# Mutations at the interface of a nanobody and a fimbrial protein

The starting design is a nanobody (VHH) of 114 residues, modelled against the strands and an adjoining loop of an Escherichia coli fimbrial protein. All structures and binding effects are computed, and none is measured experimentally.

Target sequence: AACPLLLGKIKVLASEFDANNFTLNKGTAENIGFAIFLDDGTLTRMRPGLKTPLKDNGSGQYFLNLNAQYARTSGNPVTKGSVESTVTIKISAD

Starting design: QVQLVESGGGLVQAGGSLRLSCAASGSIFSRNVSGWYRQAPGKQRELVAAIGSSGNINYADSVKGRFTLSRDNAKNTVYLQMNSLKPEDTAVYYCNVFVLEDYWGQGTQVTVSS

Here is the predicted structure of the unmutated complex.
């Protein structure tokens, strides 16, 4: 059976997120980015400094599943255009 | 504006079942993270089950094996089938969806008597 959770620290570049922890848009649309959700049995949003336990999938491999959704990044309307973001993720084991 | 209407709560004896429904005002569940939260008296609101846009479903440990979340995109509705109910499942259950921002239903009461 799988052993206990491996605690990890997720490091994302703060420069790739806005103050509300939505991703910055490199595309042409304004007032939009992505909310990145952890897919680990919660709806915790990814943010700089997030720590999360990592689970073994039963084969000795550890996974971090993510879901991305569009998010309005201000009170202003989303404009037409492309939406593209980059998120750099570093995972450190204890 | 996104409007969510929960239904299906009520009083049930321990060991019983209930099916909650959450109907949306638009075609939003196929593309958005949504789920069910609950809040018991004196406790913080907690996640029960969530479904991502890809259809991946996650459950709180306390309900795994007993509750089943499903989605009917044609009816703009998500469901929570609750089996083997326990008194500790008593709470107000809220539907939630993230569409550019969080939206919540008004809540439906579930009471499980021993």
């Amino acid at each position: 059976a799988a052993c206990p959770l491996l605690l990890g620290k997720i490091k994302v570049l703060a420069s790739e997120f806005d103050a509300n922890n939505f991703t910055l848009n490199k595309g042409t649309a304004e007032n939009i980015g992505f909310a990145i959700f952890l897919d680990d049995g919660t709806l915790t949003r990814m943010r700089p400094g997030l720590k999360t336990p990592l689970k073994d999938n039963g084969s000795g491999q550890y996974f971090l599943n993510l879901n991305a959704q569009y998010a309005r990044t201000s009170g202003n309307p989303v404009t037409k255009g492309s939406v593209e973001s980059t998120v750099t993720i570093k995972i450190s084991a204890d | 504006q996104v409007q969510l209407v929960e239904s299906g709560g009520g009083l049930v004896q321990a060991g019983g079942s209930l099916r909650l429904s959450c109907a949306a005002s638009g075609s939003i569940f196929s593309r958005n993270v949504s789920g069910w939260y609950r809040q018991a008296p004196g406790k913080q609101r907690e996640l029960v089950a969530a479904i991502g846009s890809s259809g991946n479903i996650n459950y709180a440990d306390s309900v795994k094996g007993r509750f089943t979340l499903s989605r009917d995109n044609a009816k703009n509705t998500v469901y929570l089938q609750m089996n083997s109910l326990k008194p500790e499942d008593t709470a107000v259950y809220y539907c939630n969806v993230f569409v550019l921002e969080d939206y919540w239903g008004q809540g439906t009461q579930v009471t499980v008597s021993s």

Numbering runs sequentially along each chain, without an antibody scheme. Target residues are always labelled as such, and all others belong to the binder.

In CDR3, F98 lies against target F22, A35, F37, Q69 and A71. L100 rests on target Y70 and A71 and forms a backbone-to-backbone hydrogen bond with target R72, which also makes a salt bridge with E101. In CDR1, N32 hydrogen-bonds to target Q69, and V33 meets target F37 and L43. Framework Y37 and L47, with A50 and N58 of CDR2, cover the target loop from G41 to L43.

Each step mutates the parent sequence, meaning the best design so far, and only improvements are carried forward.

## 1. L100Y and E101L

The predicted effect of L100Y and E101L on binding, judged against the parent sequence, is a large reduction. Leucine cannot keep the salt bridge to target R72, and tyrosine may be too bulky beside target Y70 and A71. The variant has no reliable pose, so both explanations are inferences.

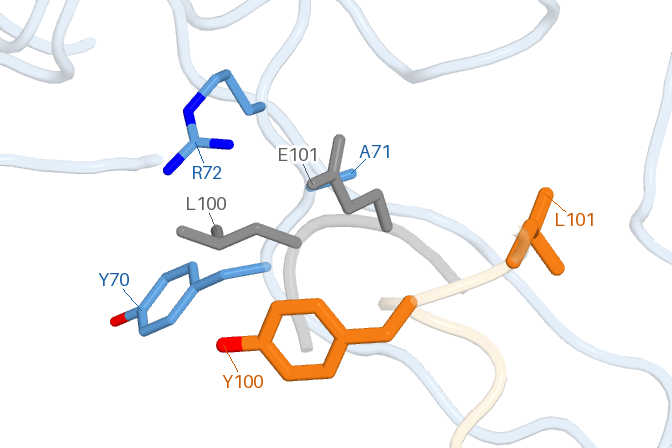
L100Y and E101L laid onto the parent pose near target Y70, A71 and R72, with old side chains gray, new ones orange and target residues blue. Each close-up shows one of several predicted models, with close polar atoms joined by dashes; the text goes by what most predictions agree on, which may be fewer bonds.

## 2. G52H and F98M

G52H with F98M is predicted to bind far more weakly than the parent sequence. Methionine replaces the aromatic ring against target F22 and F37, while histidine adds bulk at a CDR2 position that had no stable contact. Either could be responsible, and the new contacts are uncertain.

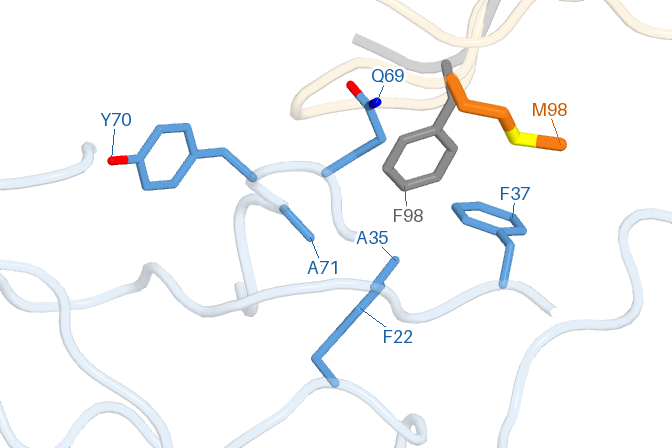
F98M beside target F22, A35, F37 and Q69 to A71.

## 3. A50M and N58K

With A50M and N58K in place, the binder is expected to underperform the parent sequence. A50 originally touches target L43, and N58 touches target G41. Longer side chains may crowd this loop, although the variant cannot be placed with confidence.

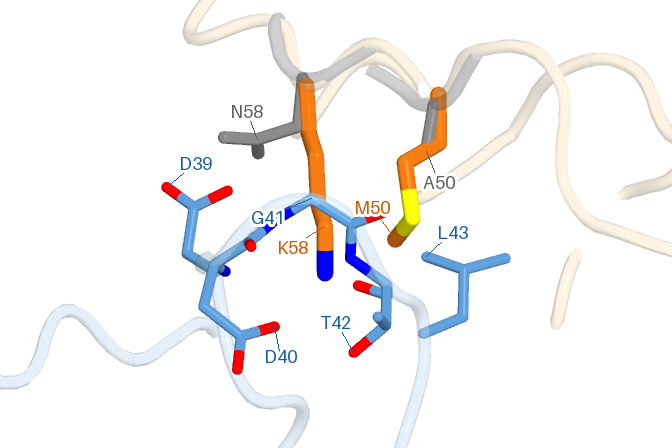
A50M and N58K laid onto the parent pose along target D39 to L43.

## 4. N56R and F98L

The computed effect of N56R and F98L is a large reduction in binding. N56 in CDR2 only grazes target D39, and arginine could in principle pair with that acid, but no dependable pose emerges. As in step 2, loss of the F98 ring is a plausible cause that is not tested alone.

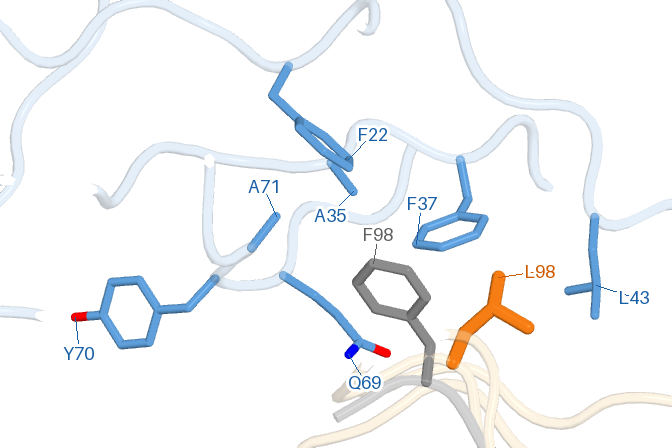
F98L laid onto the parent pose among target residues including F22, F37 and Q69.

## 5. A50M and E101D

Against the parent sequence, A50M with E101D is modelled as far weaker. Methionine again adds bulk beside target L43, and aspartate keeps the negative charge but shortens its reach toward target R72. The pose is too uncertain to show which change matters.

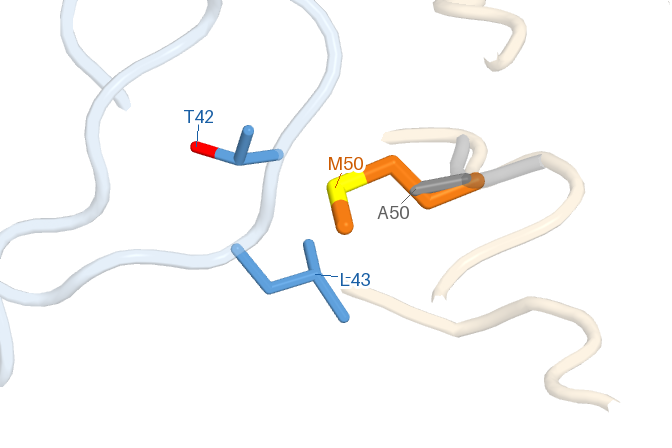
A50M laid onto the parent pose beside target T42 and L43.

## 6. N56H and L100M

With N56H and L100M in place, the binder is predicted to outperform the parent sequence. H56 settles against target D40, where asparagine had only brushed target D39. M100 retains the contacts of leucine and adds packing against target I32 and R72, perhaps because its flexible chain reaches farther.

These gains appear to outweigh the loss of packing between A50 and target L43 and between N58 and target G41. Both mutations are carried forward.

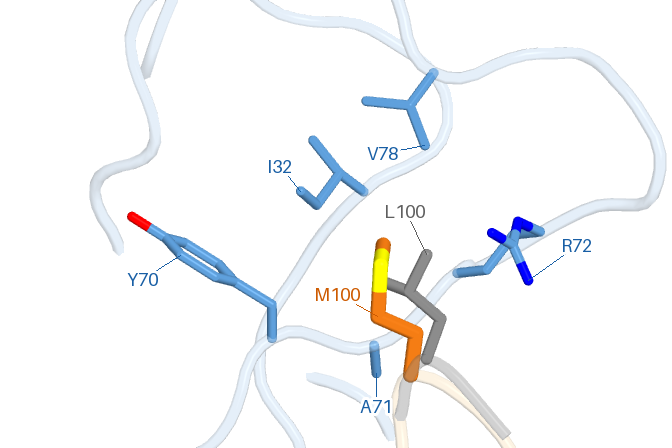
L100M beside target I32, Y70, A71, R72 and V78.

## 7. H56N and M100D

The predicted effect of H56N and M100D, judged against the new parent sequence, is a large reduction in binding. Reverting H56 removes the ring that lay on target D40 and leaves D100 as the only difference from the starting design. The variant has no trustworthy pose, possibly because a carboxylate is costly to bury beside target I32 and Y70.

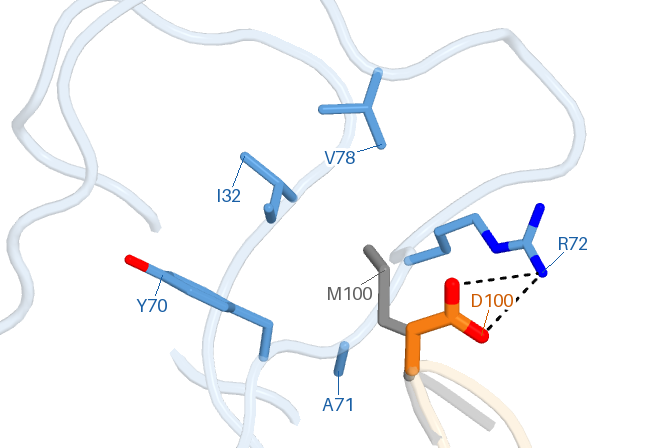
M100D near target I32, Y70 and R72.

## 8. A50G and N58D

A50G with N58D is computed to bind far more strongly than the parent sequence. Both old residues rested on target T42. Now G50 only skims target G41 and L43, while D58 lies against target G41 and T42. Elsewhere, L47 regains target T42, and S54 and the S53 backbone hydrogen-bond to target D39, although M100 loses target A71.

Removing the methyl group at position 50 may let CDR2 seat more closely against the loop. Both mutations enter the parent sequence.

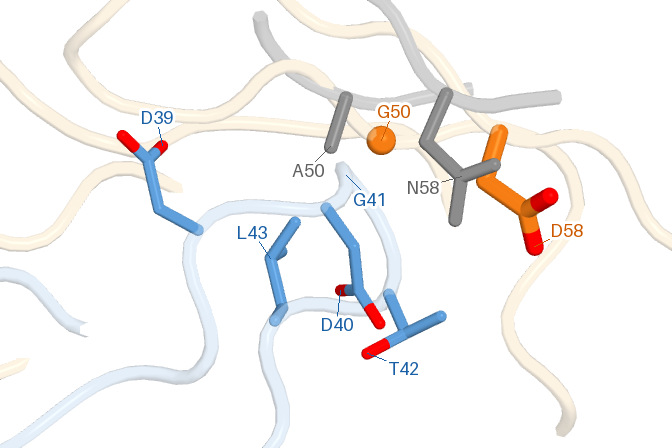
A50G and N58D along target D39 to L43.

## 9. G50D and S54K

With G50D and S54K in place, the binder is expected to fall far short of the parent sequence. Aspartate introduces bulk and charge near target L43, and lysine removes the hydroxyl that bonded to target D39. A salt bridge to that acid is conceivable, but there is no reliable pose to support it.

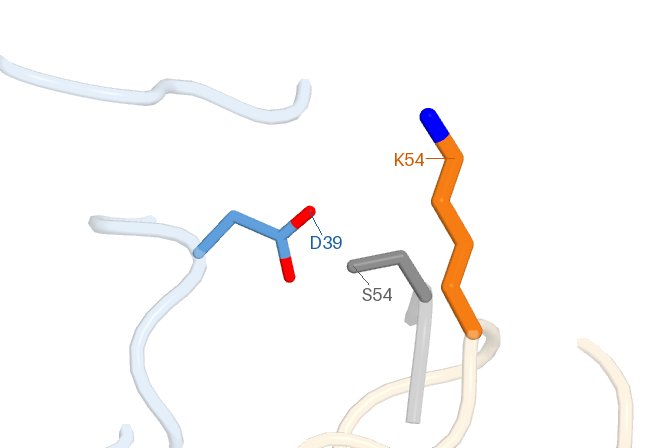
S54K laid onto the parent pose beside target D39.

## 10. V33H and N96Y

The modelled effect of V33H and N96Y on binding is an improvement. In the parent, V33 contacts only target F37. H33 keeps that contact, extends to target D39, N67 and Q69, and hydrogen-bonds to target N67, as suits a polar ring on a partly polar surface. In CDR3, Y96 packs against target L43, which asparagine scarcely reached. Either gain could contribute, and both mutations are retained.

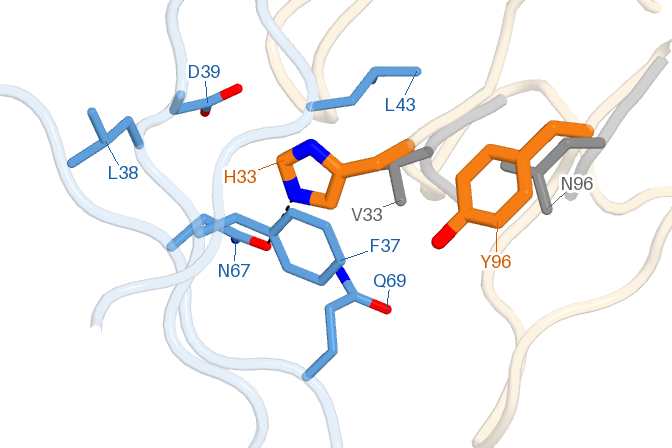
V33H and N96Y with target F37, D39, L43, N67 and Q69.

## 11. G50A and M100G

Relative to the parent sequence, G50A with M100G is predicted to be far weaker. Alanine restores a methyl group near target G41 and L43, while glycine removes the side chain lying on target Y70 and R72. The new pose is uncertain, and this step alone cannot distinguish crowding from lost packing.

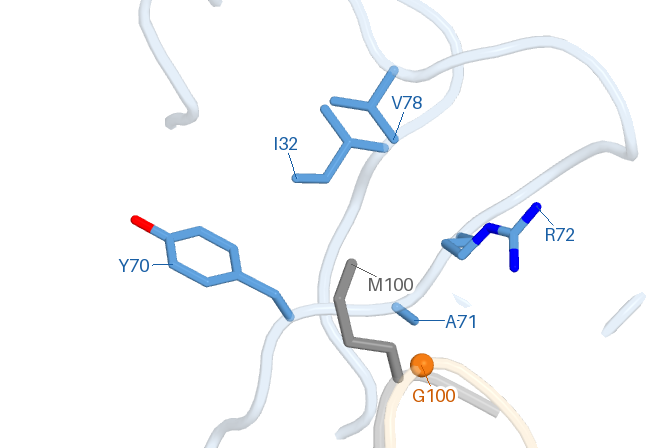
M100G near target I32, Y70 and R72.

## 12. F98G and E101N

With F98G and E101N in place, the binder is computed to underperform the parent sequence by a wide margin. The pair removes both the ring against target F22, A35 and F37 and the charge facing target R72. No convincing pose remains, consistent with a need for one or both.

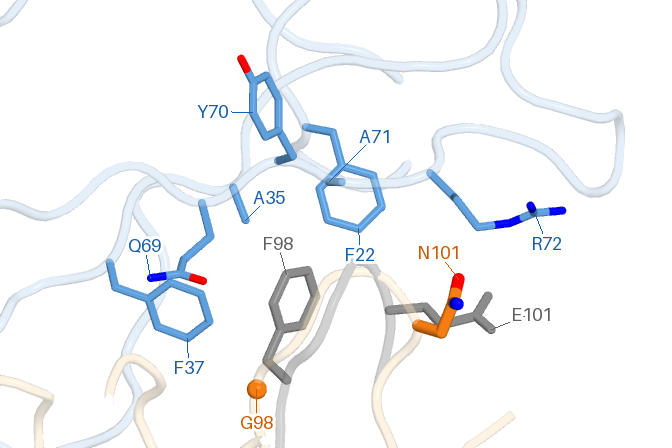
F98G and E101N laid onto the parent pose near target F22, A35, F37 and Q69 to R72.

## 13. S53G and F98W

The predicted effect of S53G and F98W is a large reduction in binding. G53 keeps the backbone hydrogen bond to target D39 but loses the side-chain bonds to target D39 and N67. W98 preserves the packing partners of phenylalanine and adds a hydrogen bond to the backbone of target Y70. The missing hydroxyl or strain from the larger ring may be responsible, but the contacts do not clearly explain so large a loss.

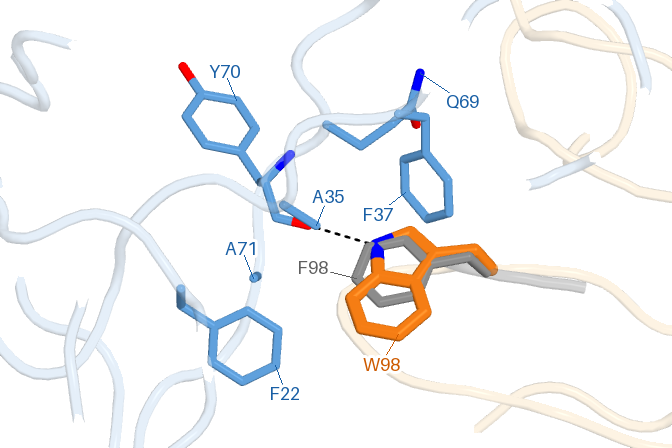
F98W beside target F22, A35, F37 and Q69 to A71.

## 14. H56N and D58N

H56N with D58N is modelled as roughly equivalent to the parent sequence. N56, like histidine, hydrogen-bonds to the backbone of target D39 and rests on target D40, while N58 keeps target G41 and T42. Neither the ring nor the charge seems essential here, which suggests that A50G mattered more in step 8. The parent sequence is unchanged.

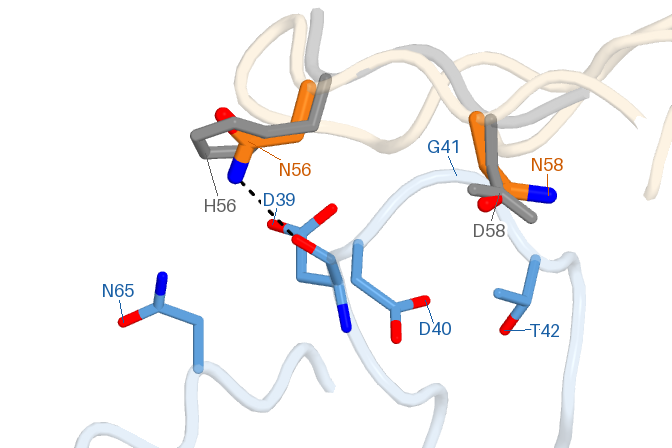
H56N and D58N with target D39 to T42 and N65.

## 15. D58N and M100G

With D58N and M100G in place, the binder is expected to roughly match the parent sequence, which is kept. N58 again preserves the loop contacts. G100 loses packing against target Y70 and R72 but retains the backbone bond to the latter. Since M100G is tolerated here, G50A becomes the likelier cause of the loss in step 11.

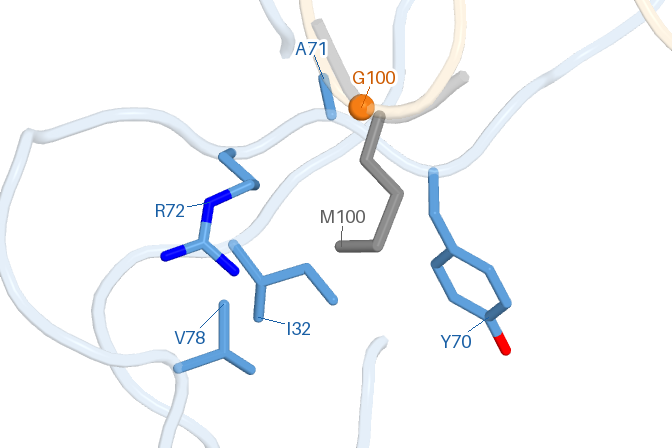
M100G beside target I32, Y70 to R72 and V78.

## 16. S53K and I57H

The computed effect of S53K and I57H on binding is a reduction. K53 keeps its backbone bond to target D39 but trades the hydroxyl's hydrogen bonds for packing against target N67 and Q69. H33 loses its own packing on that pair, though it gains a hydrogen bond to target Q69, and R31 loses its backbone bond to the same residue. Position 57 remains at the fringe of target D40 and G41, so disturbance by lysine is the more plausible explanation.

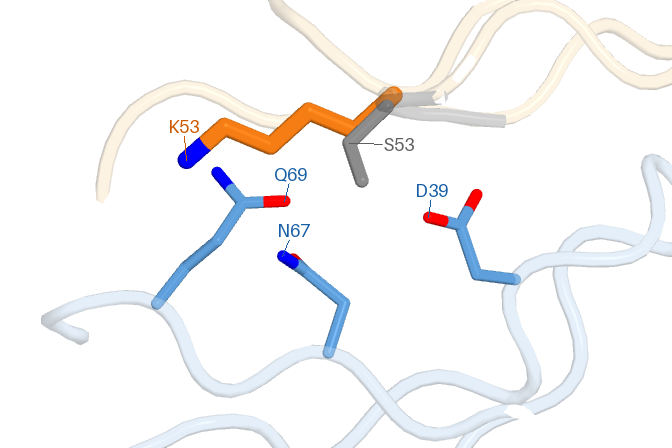
S53K with target D39, N67 and Q69.

## 17. N32H and H33N

N32H with H33N is predicted to bind about as well as the parent sequence, which stays in place. H32 still hydrogen-bonds to target Q69. N33 packs less widely than histidine but keeps target F37 and the bond to target N67. S53 and S54 lose hydrogen bonds to target D39, and the contacts do not explain why this costs so little.

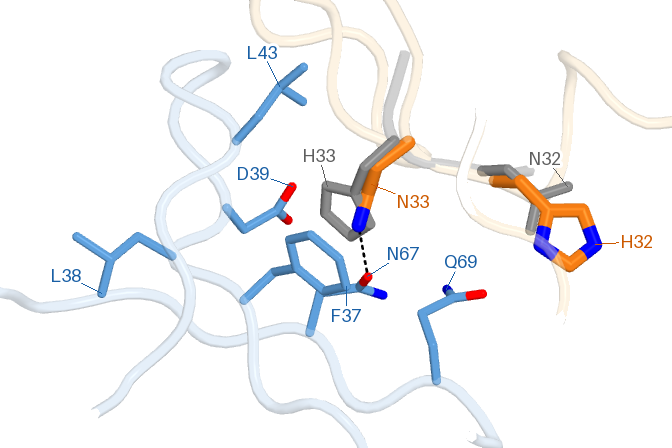
N32H and H33N near target F37, D39, N67 and Q69.

## The final design and what the target favors

The best design overall is that of step 10, which carries V33H, A50G, N56H, N58D, N96Y and L100M. Its interface is confidently modelled, and it is predicted to bind far better than the starting design.

Final design: QVQLVESGGGLVQAGGSLRLSCAASGSIFSRNHSGWYRQAPGKQRELVAGIGSSGHIDYADSVKGRFTLSRDNAKNTVYLQMNSLKPEDTAVYYCYVFVMEDYWGQGTQVTVSS

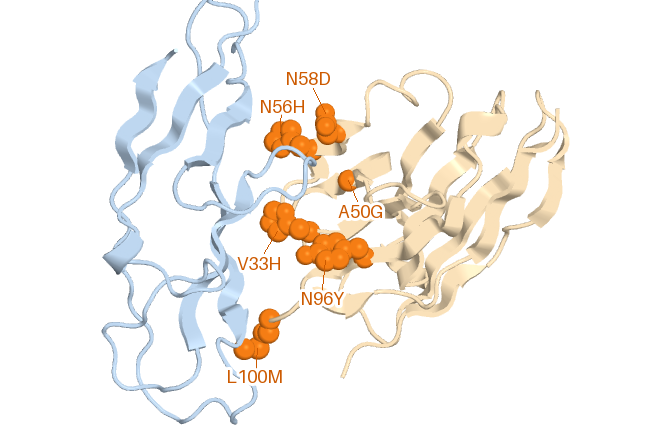
The final complex, with the target pale blue, the binder pale orange and side chains that differ from the start as orange spheres.

On the target's strands, the predictions favor phenylalanine at binder position 98, glutamate at 101 opposite target R72, and a backbone hydrogen bond from position 100, where methionine serves but glycine can be tolerated. In CDR1, they favor histidine or asparagine at 32 and 33, hydrogen-bonding to target Q69 and N67 respectively.

Along the target loop from D39 to L43, they favor glycine at binder position 50, serines at 53 and 54, and hydrophobic or aromatic packing from Y37, L47 and Y96. Positions 56 and 58 accept asparagine about as well as histidine and aspartate.

The predictions argue against enlarging position 50, replacing F98 or E101, giving up either serine, or placing tyrosine or aspartate at 100. Because every step changes two residues, these preferences for individual positions remain inferences.